# Fitting a minibinder to an acidic, oily patch on a response regulator

A surface that mixes hydrophobic side chains with acidic ones poses an awkward problem. Covering hydrophobic groups is usually favorable, but pulling water away from the charges beside them costs energy unless they find new partners. The target here, a response regulator transcription factor from unclassified Chloroflexota (possibly just one domain of it), presented such a surface: leucine, isoleucine and phenylalanine among aspartate, several glutamates and an arginine.

The target sequence: MTMLRILVVEDDDAIRELLEFAFREAGHETIGAIDGQHALRLAMANQPDVVVMDLGLPIMSGPEFVMSWRAHLGTPGPPIVVISGRPDVMEVARGLDARAAFAKPFDIEVLVATVSQTQ

The starting 94-residue minibinder: SLEELSPEKREELRRLAREIYETNADSEALRAYFDFLRENGLTFRDYVEFMREFIREDFGLDPEEVLEELRGEVIPSPRFVAVMKNIGKILELQ

The two are predicted to dock like this:
């Protein structure tokens, strides 16, 4: 069984819609969030299996969301996959103990395959 | 697959794609486009194939040049729209 509930945190409507489409086509459920506060509310309500997250979010940053969520959970929580156009994406991903990191521009099919193999 | 769409549905897909272009990737236009893809069982591969056809057929542009300028991003974003509007001028400036 490989169906996952994926929280996609991305403020760019086109990127978020395409990612959700690609993940759903791969057989997953998706929940879309537009910023870190929205992501936090949805993560608490829905208990996602994996989070795919842009670092450059408005309102509450990606790292702030992850830290807040983990503090509420009391554990590291589900795997995090990071995407970013920032040059420091790998460094930030390491600091968050992210399962994987993708620099923009990224190959959507590779991203979907990577996420599909995450537990 | 794209091949299984009726002519009427294929024309609707083109209309939805043009709406994204005309509205500079408005969220409602994006939602309608991706809803249509899902409702008709189209895959990500179908989406990519159609986007290449849309660039070639509706704009008379070389899909490879457009996608190269987008650095391989097959994302119907405001950046995509901007490249489509300006690709001739962009290539002249080199």
């Amino acid at each position: 069984m490989t169906m996952l509930r994926i929280l996609v945190v991305e403020d760019d409507d086109a990127i978020r819609e395409l990612l959700e489409f690609a993940f759903r086509e791969a057989g997953h459920e998706t929940i879309g969030a537009i910023d870190g506060q929205h992501a936090l509310r949805l993560a608490m309500a829905n208990q996602p299996d994996v989070v795919v997250m842009d670092l450059g979010l408005p309102i509450m940053s990606g790292p702030e969301f992850v830290m807040s969520w983990r503090a509420h959970l009391g554990t590291p929580g589900p795997p995090i996959v990071v995407i970013s156009g920032r040059p420091d994406v790998m460094e930030v991903a390491r600091g968050l103990d992210a399962r994987a990191a993708f620099a923009k521009p990224f190959d959507i099919e590779v991203l979907v395959a990577t996420v599909s193999q995450t537990q | 697959s794209l091949e299984e769409l009726s002519p009427e549905k294929r024309e609707e897909l083109r209309r939805l794609a043009r709406e994204i272009y005309e509205t500079n990737a408005d969220s409602e236009a994006l939602r309608a486009y991706f809803d249509f893809l899902r409702e008709n069982g189209l895959t990500f591969r179908d989406y990519v194939e159609f986007m290449r056809e849309f660039i070639r057929e509706d704009f008379g542009l070389d899909p490879e040049e457009v996608l190269e300028e987008l650095r391989g991003e097959v994302i119907p974003s405001p950046r995509f729209v901007a490249v489509m509007k300006n690709i001739g001028k962009i290539l002249e400036l080199q």

Binding was never measured, so every structure and outcome below is a computational prediction. A script chose the changes, and each mutant was compared with the baseline, the best design up to that point. All changed residues belong to the binder.

## 1. P76V

The binder's loop residue P76 lightly brushed target A14. When it became valine, computed binding went down sharply, and the starting design remained the baseline. The mutant could not be placed reliably on the target. Proline restricts the backbone, so it may have mattered more for the loop's shape than for its small contact.

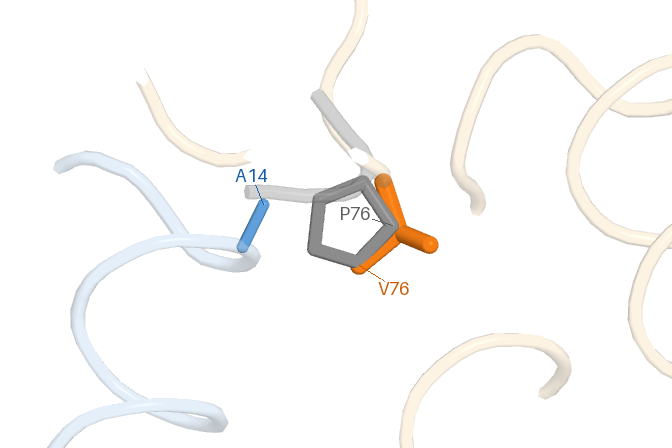
P76V beside target A14, with the old side chain in gray, the new one in orange and the target's residues in blue. Dashes in these pictures mark polar contacts in a single prediction; only those that persist from model to model count as bonds in the text.

## 2. Y47R

Y47, in the binder's third helix, rested against target L18. Arginine here was predicted to diminish binding greatly and was not kept. No dependable binding arrangement emerged. Trading an aromatic ring for a charge next to leucine probably spoiled a hydrophobic contact, however attractive a positive residue might seem for an acidic target.

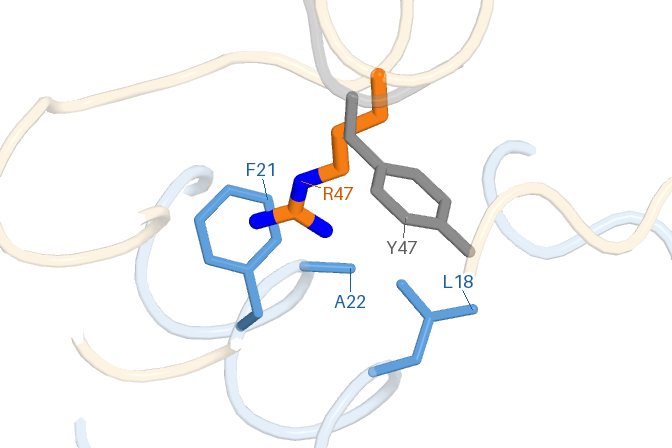
Y47R overlaid on the baseline pose, with target L18, F21 and A22.

## 3. R31Y and R38K

In the binder's second helix, R31 formed a salt bridge with target E17, while R38 lay against target F21, near the like charge of target R24. They became tyrosine and lysine, respectively. The pair was far inferior by the score and was dropped. Its position on the target was uncertain. Losing the salt bridge was a plausible cause, but the two effects could not be separated.

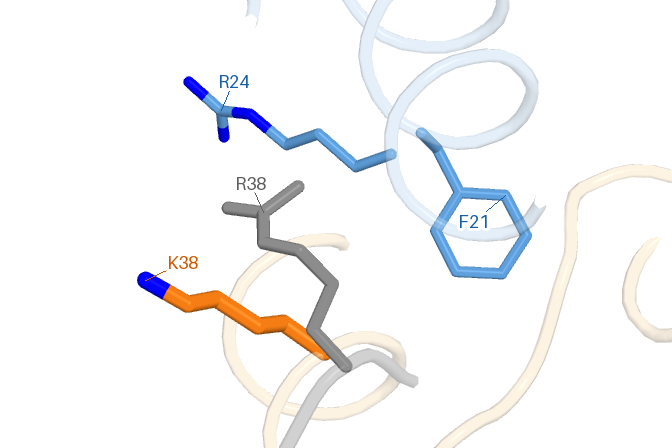
R38K overlaid on the baseline pose, with target F21 and R24.

## 4. Y47M and I75S

Methionine replaced Y47, which touched target L18, and serine replaced loop residue I75, which covered target A14 and I15. The modelled interaction got weaker, so the baseline stood. The mutant had no well-defined placement. Both changes removed bulk from hydrophobic contacts, and either could have been responsible.

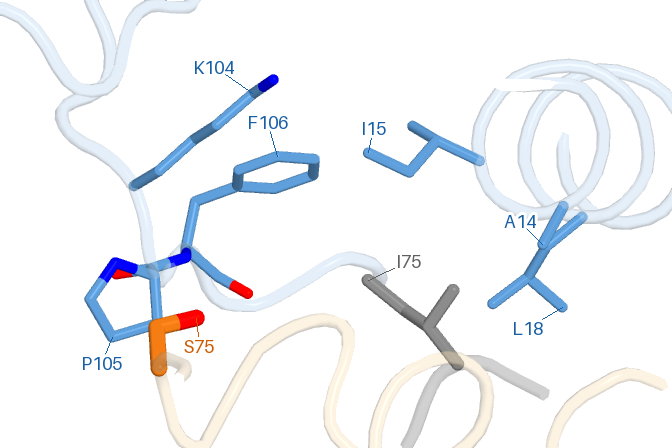
I75S overlaid on the baseline pose, with target residues including A14, I15 and L18.

## 5. R31K

R31, the salt-bridge partner of target E17, was changed to lysine. Computed binding stayed about level, and arginine was retained. The lysine only grazed E17, and binder S27 lost its contact with target D13. Perhaps a positive charge near the acidic surface was enough in this setting, even without a close bridge.

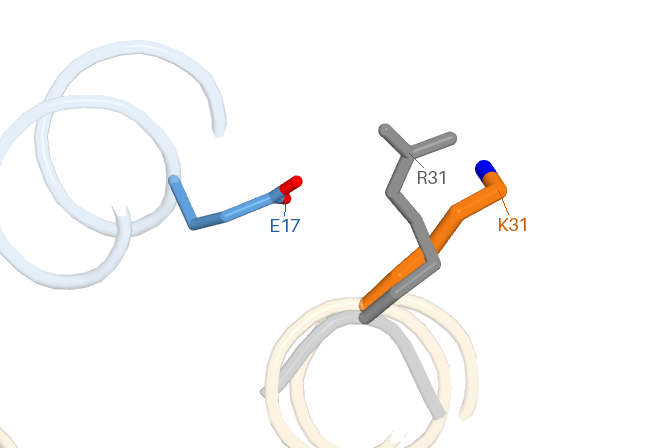
R31K next to target E17.

## 6. V74I

Loop residue V74, in marginal contact with target L18, grew by one carbon to isoleucine. Computed binding went up, and V74I entered the baseline. The new side chain still hardly reached L18, so the contacts did not explain the gain.

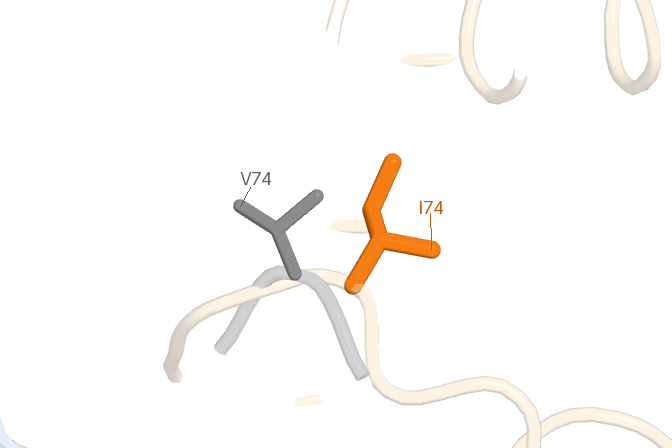
V74I, with no target residue near enough to be drawn.

## 7. S77D

S77 sat in the same loop, just touching target A14. Changing it to aspartate was expected to reduce affinity severely, and serine stayed. The prediction gave no trustworthy pose. One possible reason was repulsion, since target A14 lies within a run of acidic residues.

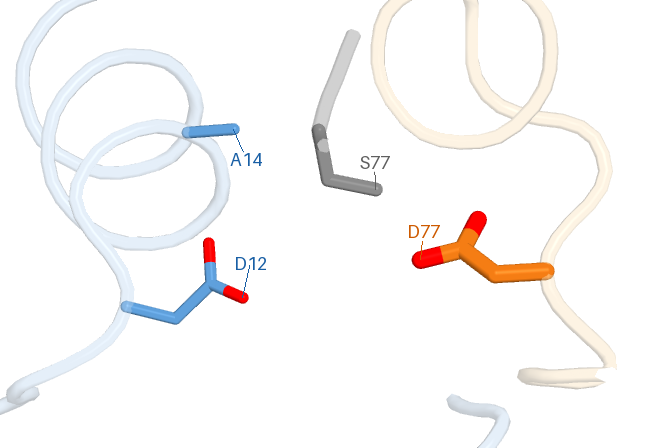
S77D overlaid on the baseline pose, with target D12 and A14.

## 8. P76W

Tryptophan took the place of P76, which skimmed target A14. This mutant was inferior by the score and was set aside. Despite its size, tryptophan made only the same faint contact. As with valine, the cost may have come from giving up proline's hold on the backbone.

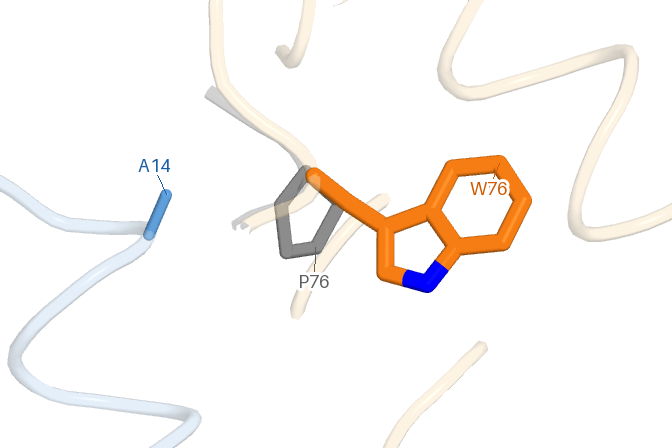
P76W beside target A14.

## 9. E73A

In the current baseline, loop residue E73 lay near another negative charge, target D107. With alanine in its place, the modelled interaction got much weaker, and the change was discarded. A73 brushed target F106, binder S27 gained a hydrogen bond to target D13, and binder R71 settled against target P105. These contacts did not account for the drop, a caution against assuming that removing an apparent repulsion will help.

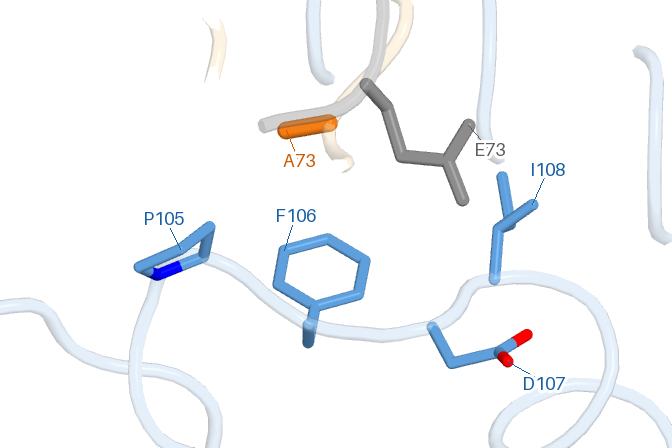
E73A with target P105, F106, D107 and I108.

## 10. R45A and E73L

R45, in the third helix and just reaching target E109, became alanine, while E73, near target D107, became leucine. Computed binding went down, and neither change was kept. A45 had no persistent contact, whereas L73 leaned on target F106. That hydrophobic contact apparently failed to make up for the loss of one or both charged residues.

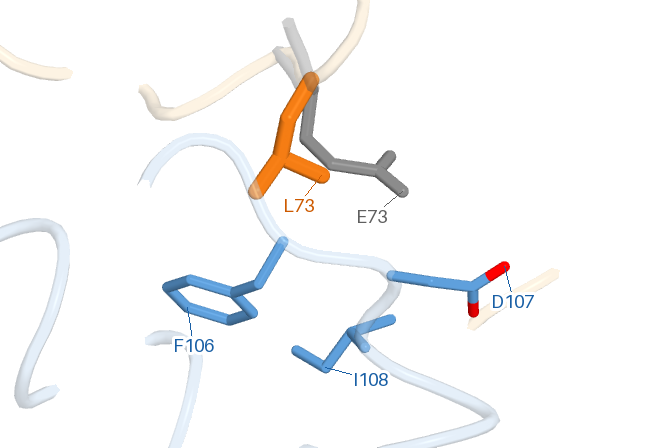
E73L with target F106, D107 and I108.

## 11. F59L

F59, in the third helix, had no lasting contact with the target. Leucine there was predicted to diminish binding, leaving the baseline as it was. L59 also stayed off the target, although binder S27 gained a hydrogen bond to target D13 and binder I74 met target I108. The contacts left the loss unexplained; the ring may have supported the binder's own fold.

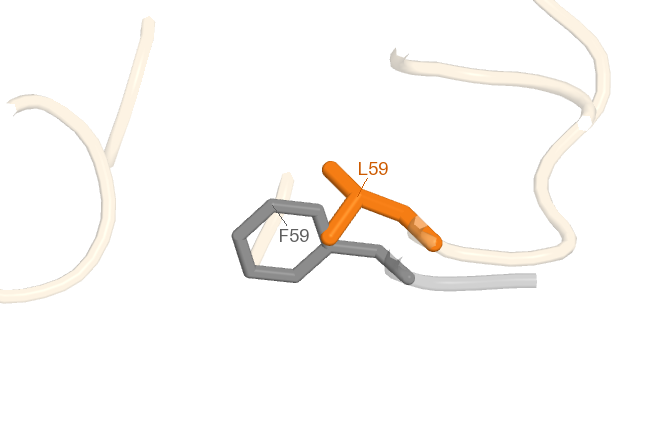
F59L, with no target residue within drawing range.

## 12. F44Y

F44, also in the third helix, nestled against target L18, I108 and E109. Changing it to tyrosine made the modelled interaction stronger, and F44Y joined V74I in the baseline. Y44 kept the same partners. Tyrosine probably suited this boundary between oily and acidic surface, preserving the ring while adding a polar hydroxyl, though no new hydrogen bond was identified.

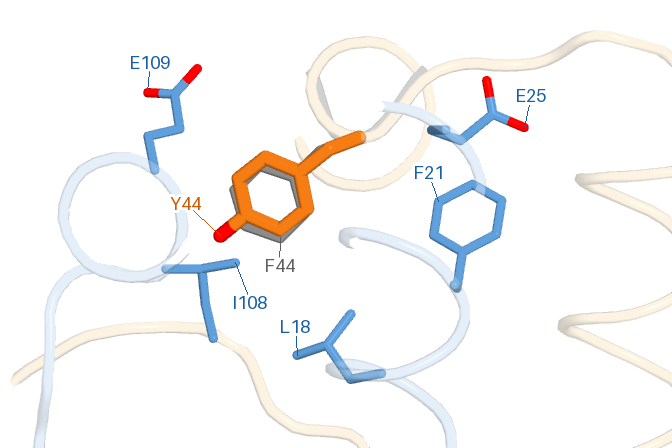
F44Y among target L18, F21, E25, I108 and E109.

## 13. R45Y

In the updated baseline, R45 made a salt bridge with target E109. A change to tyrosine was expected to reduce affinity and was not carried forward. Y45 found no consistent partner on the target. The likely cost was the lost charge pair, which a neutral ring could not supply.

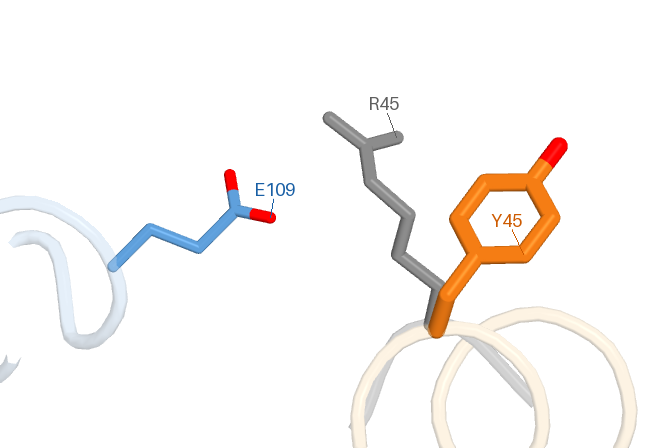
R45Y near target E109.

## 14. Y44F and I75N

Y44, against target L18, I108 and E109, returned to phenylalanine, and I75, against target A14, I15 and L18, became asparagine. Computed binding went down steeply, so the baseline held. The mutant could not be positioned with confidence. Y44F undid the gain of mutant 12, but only I75N distinguished this sequence from mutant 6. That suggested the loss of a clear pose came from putting a polar amide on a hydrophobic patch.

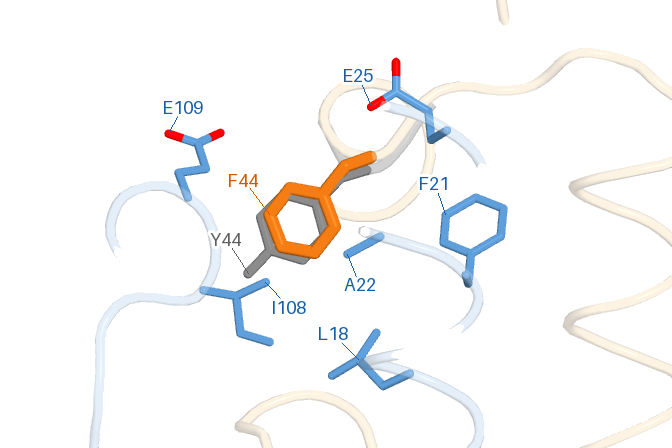
Y44F overlaid on the baseline pose, with target residues including L18, I108 and E109.

## 15. R38L and R71G

Leucine replaced R38, which lay on target F21 close to the positive target R24, and glycine replaced loop residue R71, which grazed target P105. Together they were predicted to boost binding, and both passed into the baseline.

L38 contacted target F21, R24 and E25, while G71 still only brushed P105. Binder L30 and R31 now pressed against target E17, and R31 added a salt bridge to target E20. Leucine may have relieved repulsion and let the helix sit more snugly, but neither change was tested alone.

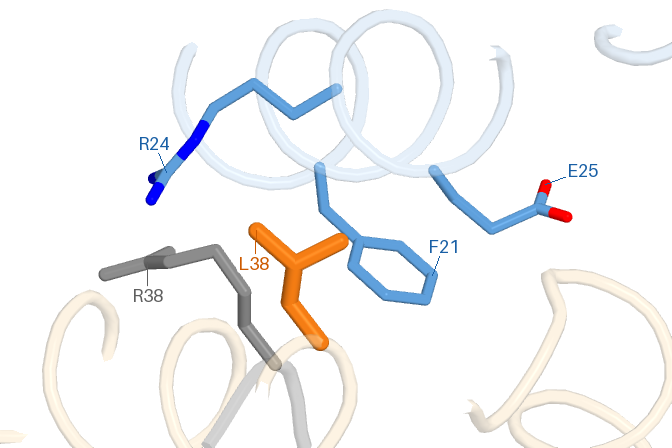
R38L with target F21, R24 and E25.

## 16. I74V

I74, still scarcely touching target L18, was turned back to valine. The modelled interaction was essentially unchanged, and the baseline kept isoleucine. Valine made the same slight contact. The advantage seen in mutant 6 therefore seemed to depend on the surrounding sequence.

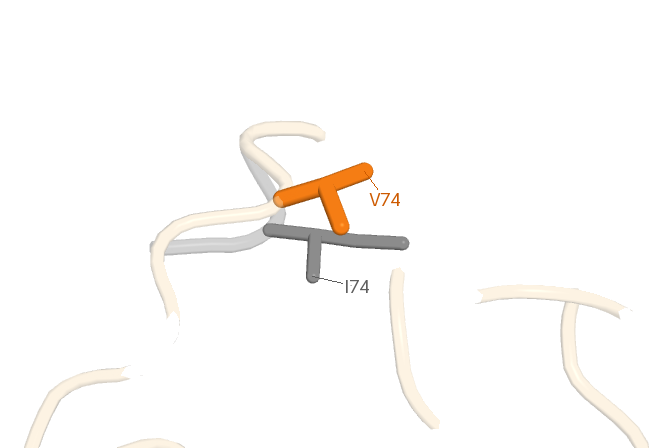
I74V, with no target residue close enough to appear.

## 17. D35Y

D35, in the second helix, formed a salt bridge with target R24. The tyrosine mutant was far inferior by the score and was dropped. Y35 barely reached R24. Binder R31 was no longer near R24 either, and it lost its packing against target E17 and its bridge to target E20. The aspartate probably helped organize a network of alternating charges across the interface.

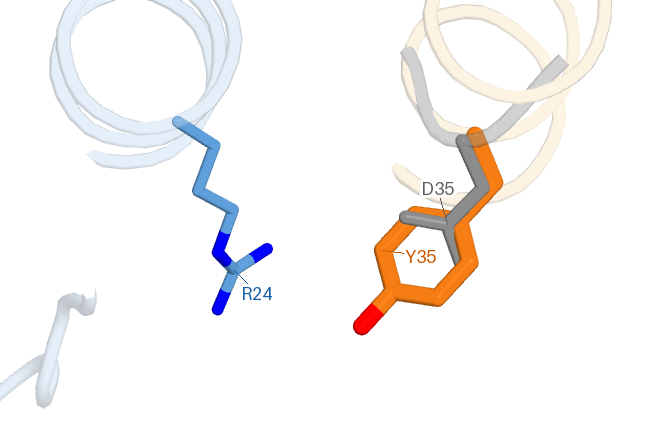
D35Y beside target R24.

## 18. R31N and R45N

R31 bridged target E17 and E20 while lying near target R24, and R45 both touched and bridged target E109. Turning both into asparagine was expected to reduce affinity greatly, and the arginines stayed. N31 only skimmed E17, N45 did likewise with E109, and binder L30 lost contact with E17. The short, neutral side chains presumably lacked both reach and charge, though each one's share of the loss was unknown.

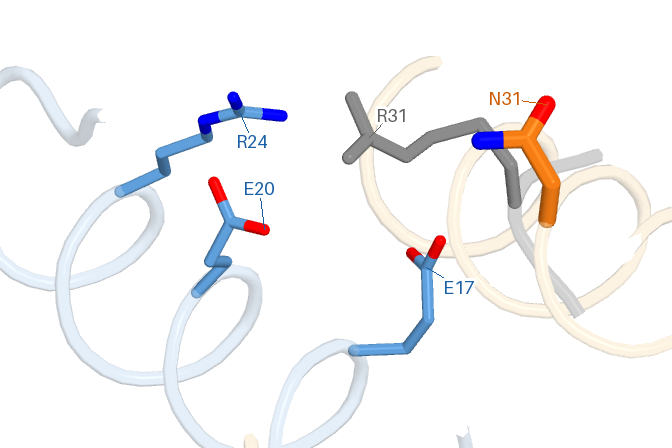
R31N with target E17, E20 and R24.

## What the target wants from a binder

The best design overall was mutant 15, carrying R38L, F44Y, R71G and V74I. Its computed binding was far above that of the start, and its interface was predicted with confidence.

Its sequence: SLEELSPEKREELRRLAREIYETNADSEALRAYFDFLLENGLTYRDYVEFMREFIREDFGLDPEEVLEELGGEIIPSPRFVAVMKNIGKILELQ

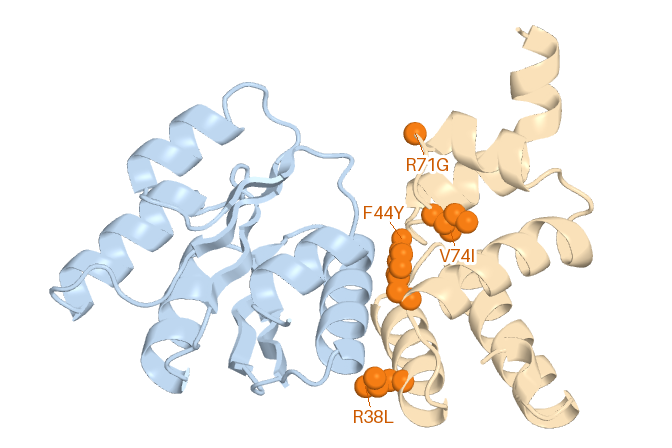
The final complex, with the target in pale blue, the binder in pale orange and the side chains changed from the start as orange spheres.

The predictions favored hydrophobic cover for the middle of the site. Binder F34, Y44 and Y47 gathered around target L18, binder F34, L37 and L38 covered target F21, and binder L30 and I75 met target A14, with I75 also reaching target I15. Tyrosine was preferred to phenylalanine at position 44, beside the acidic edge. Leucine at 38 was favored in combination with glycine at 71.

Around that center, the predictions favored complementary charges: binder R31 for target E17 and E20, binder D35 for target R24, and binder R45 for target E109. Lysine was tolerated at 31 in the starting design, but every mutant that neutralized one of these positions lowered computed binding.

The predictions also argued against arginine at binder position 47, aspartate at 77 and, on the evidence of paired changes, polar side chains at 75. Finally, they favored keeping binder F59, E73 and P76, whose importance could not be read from their contacts with the target.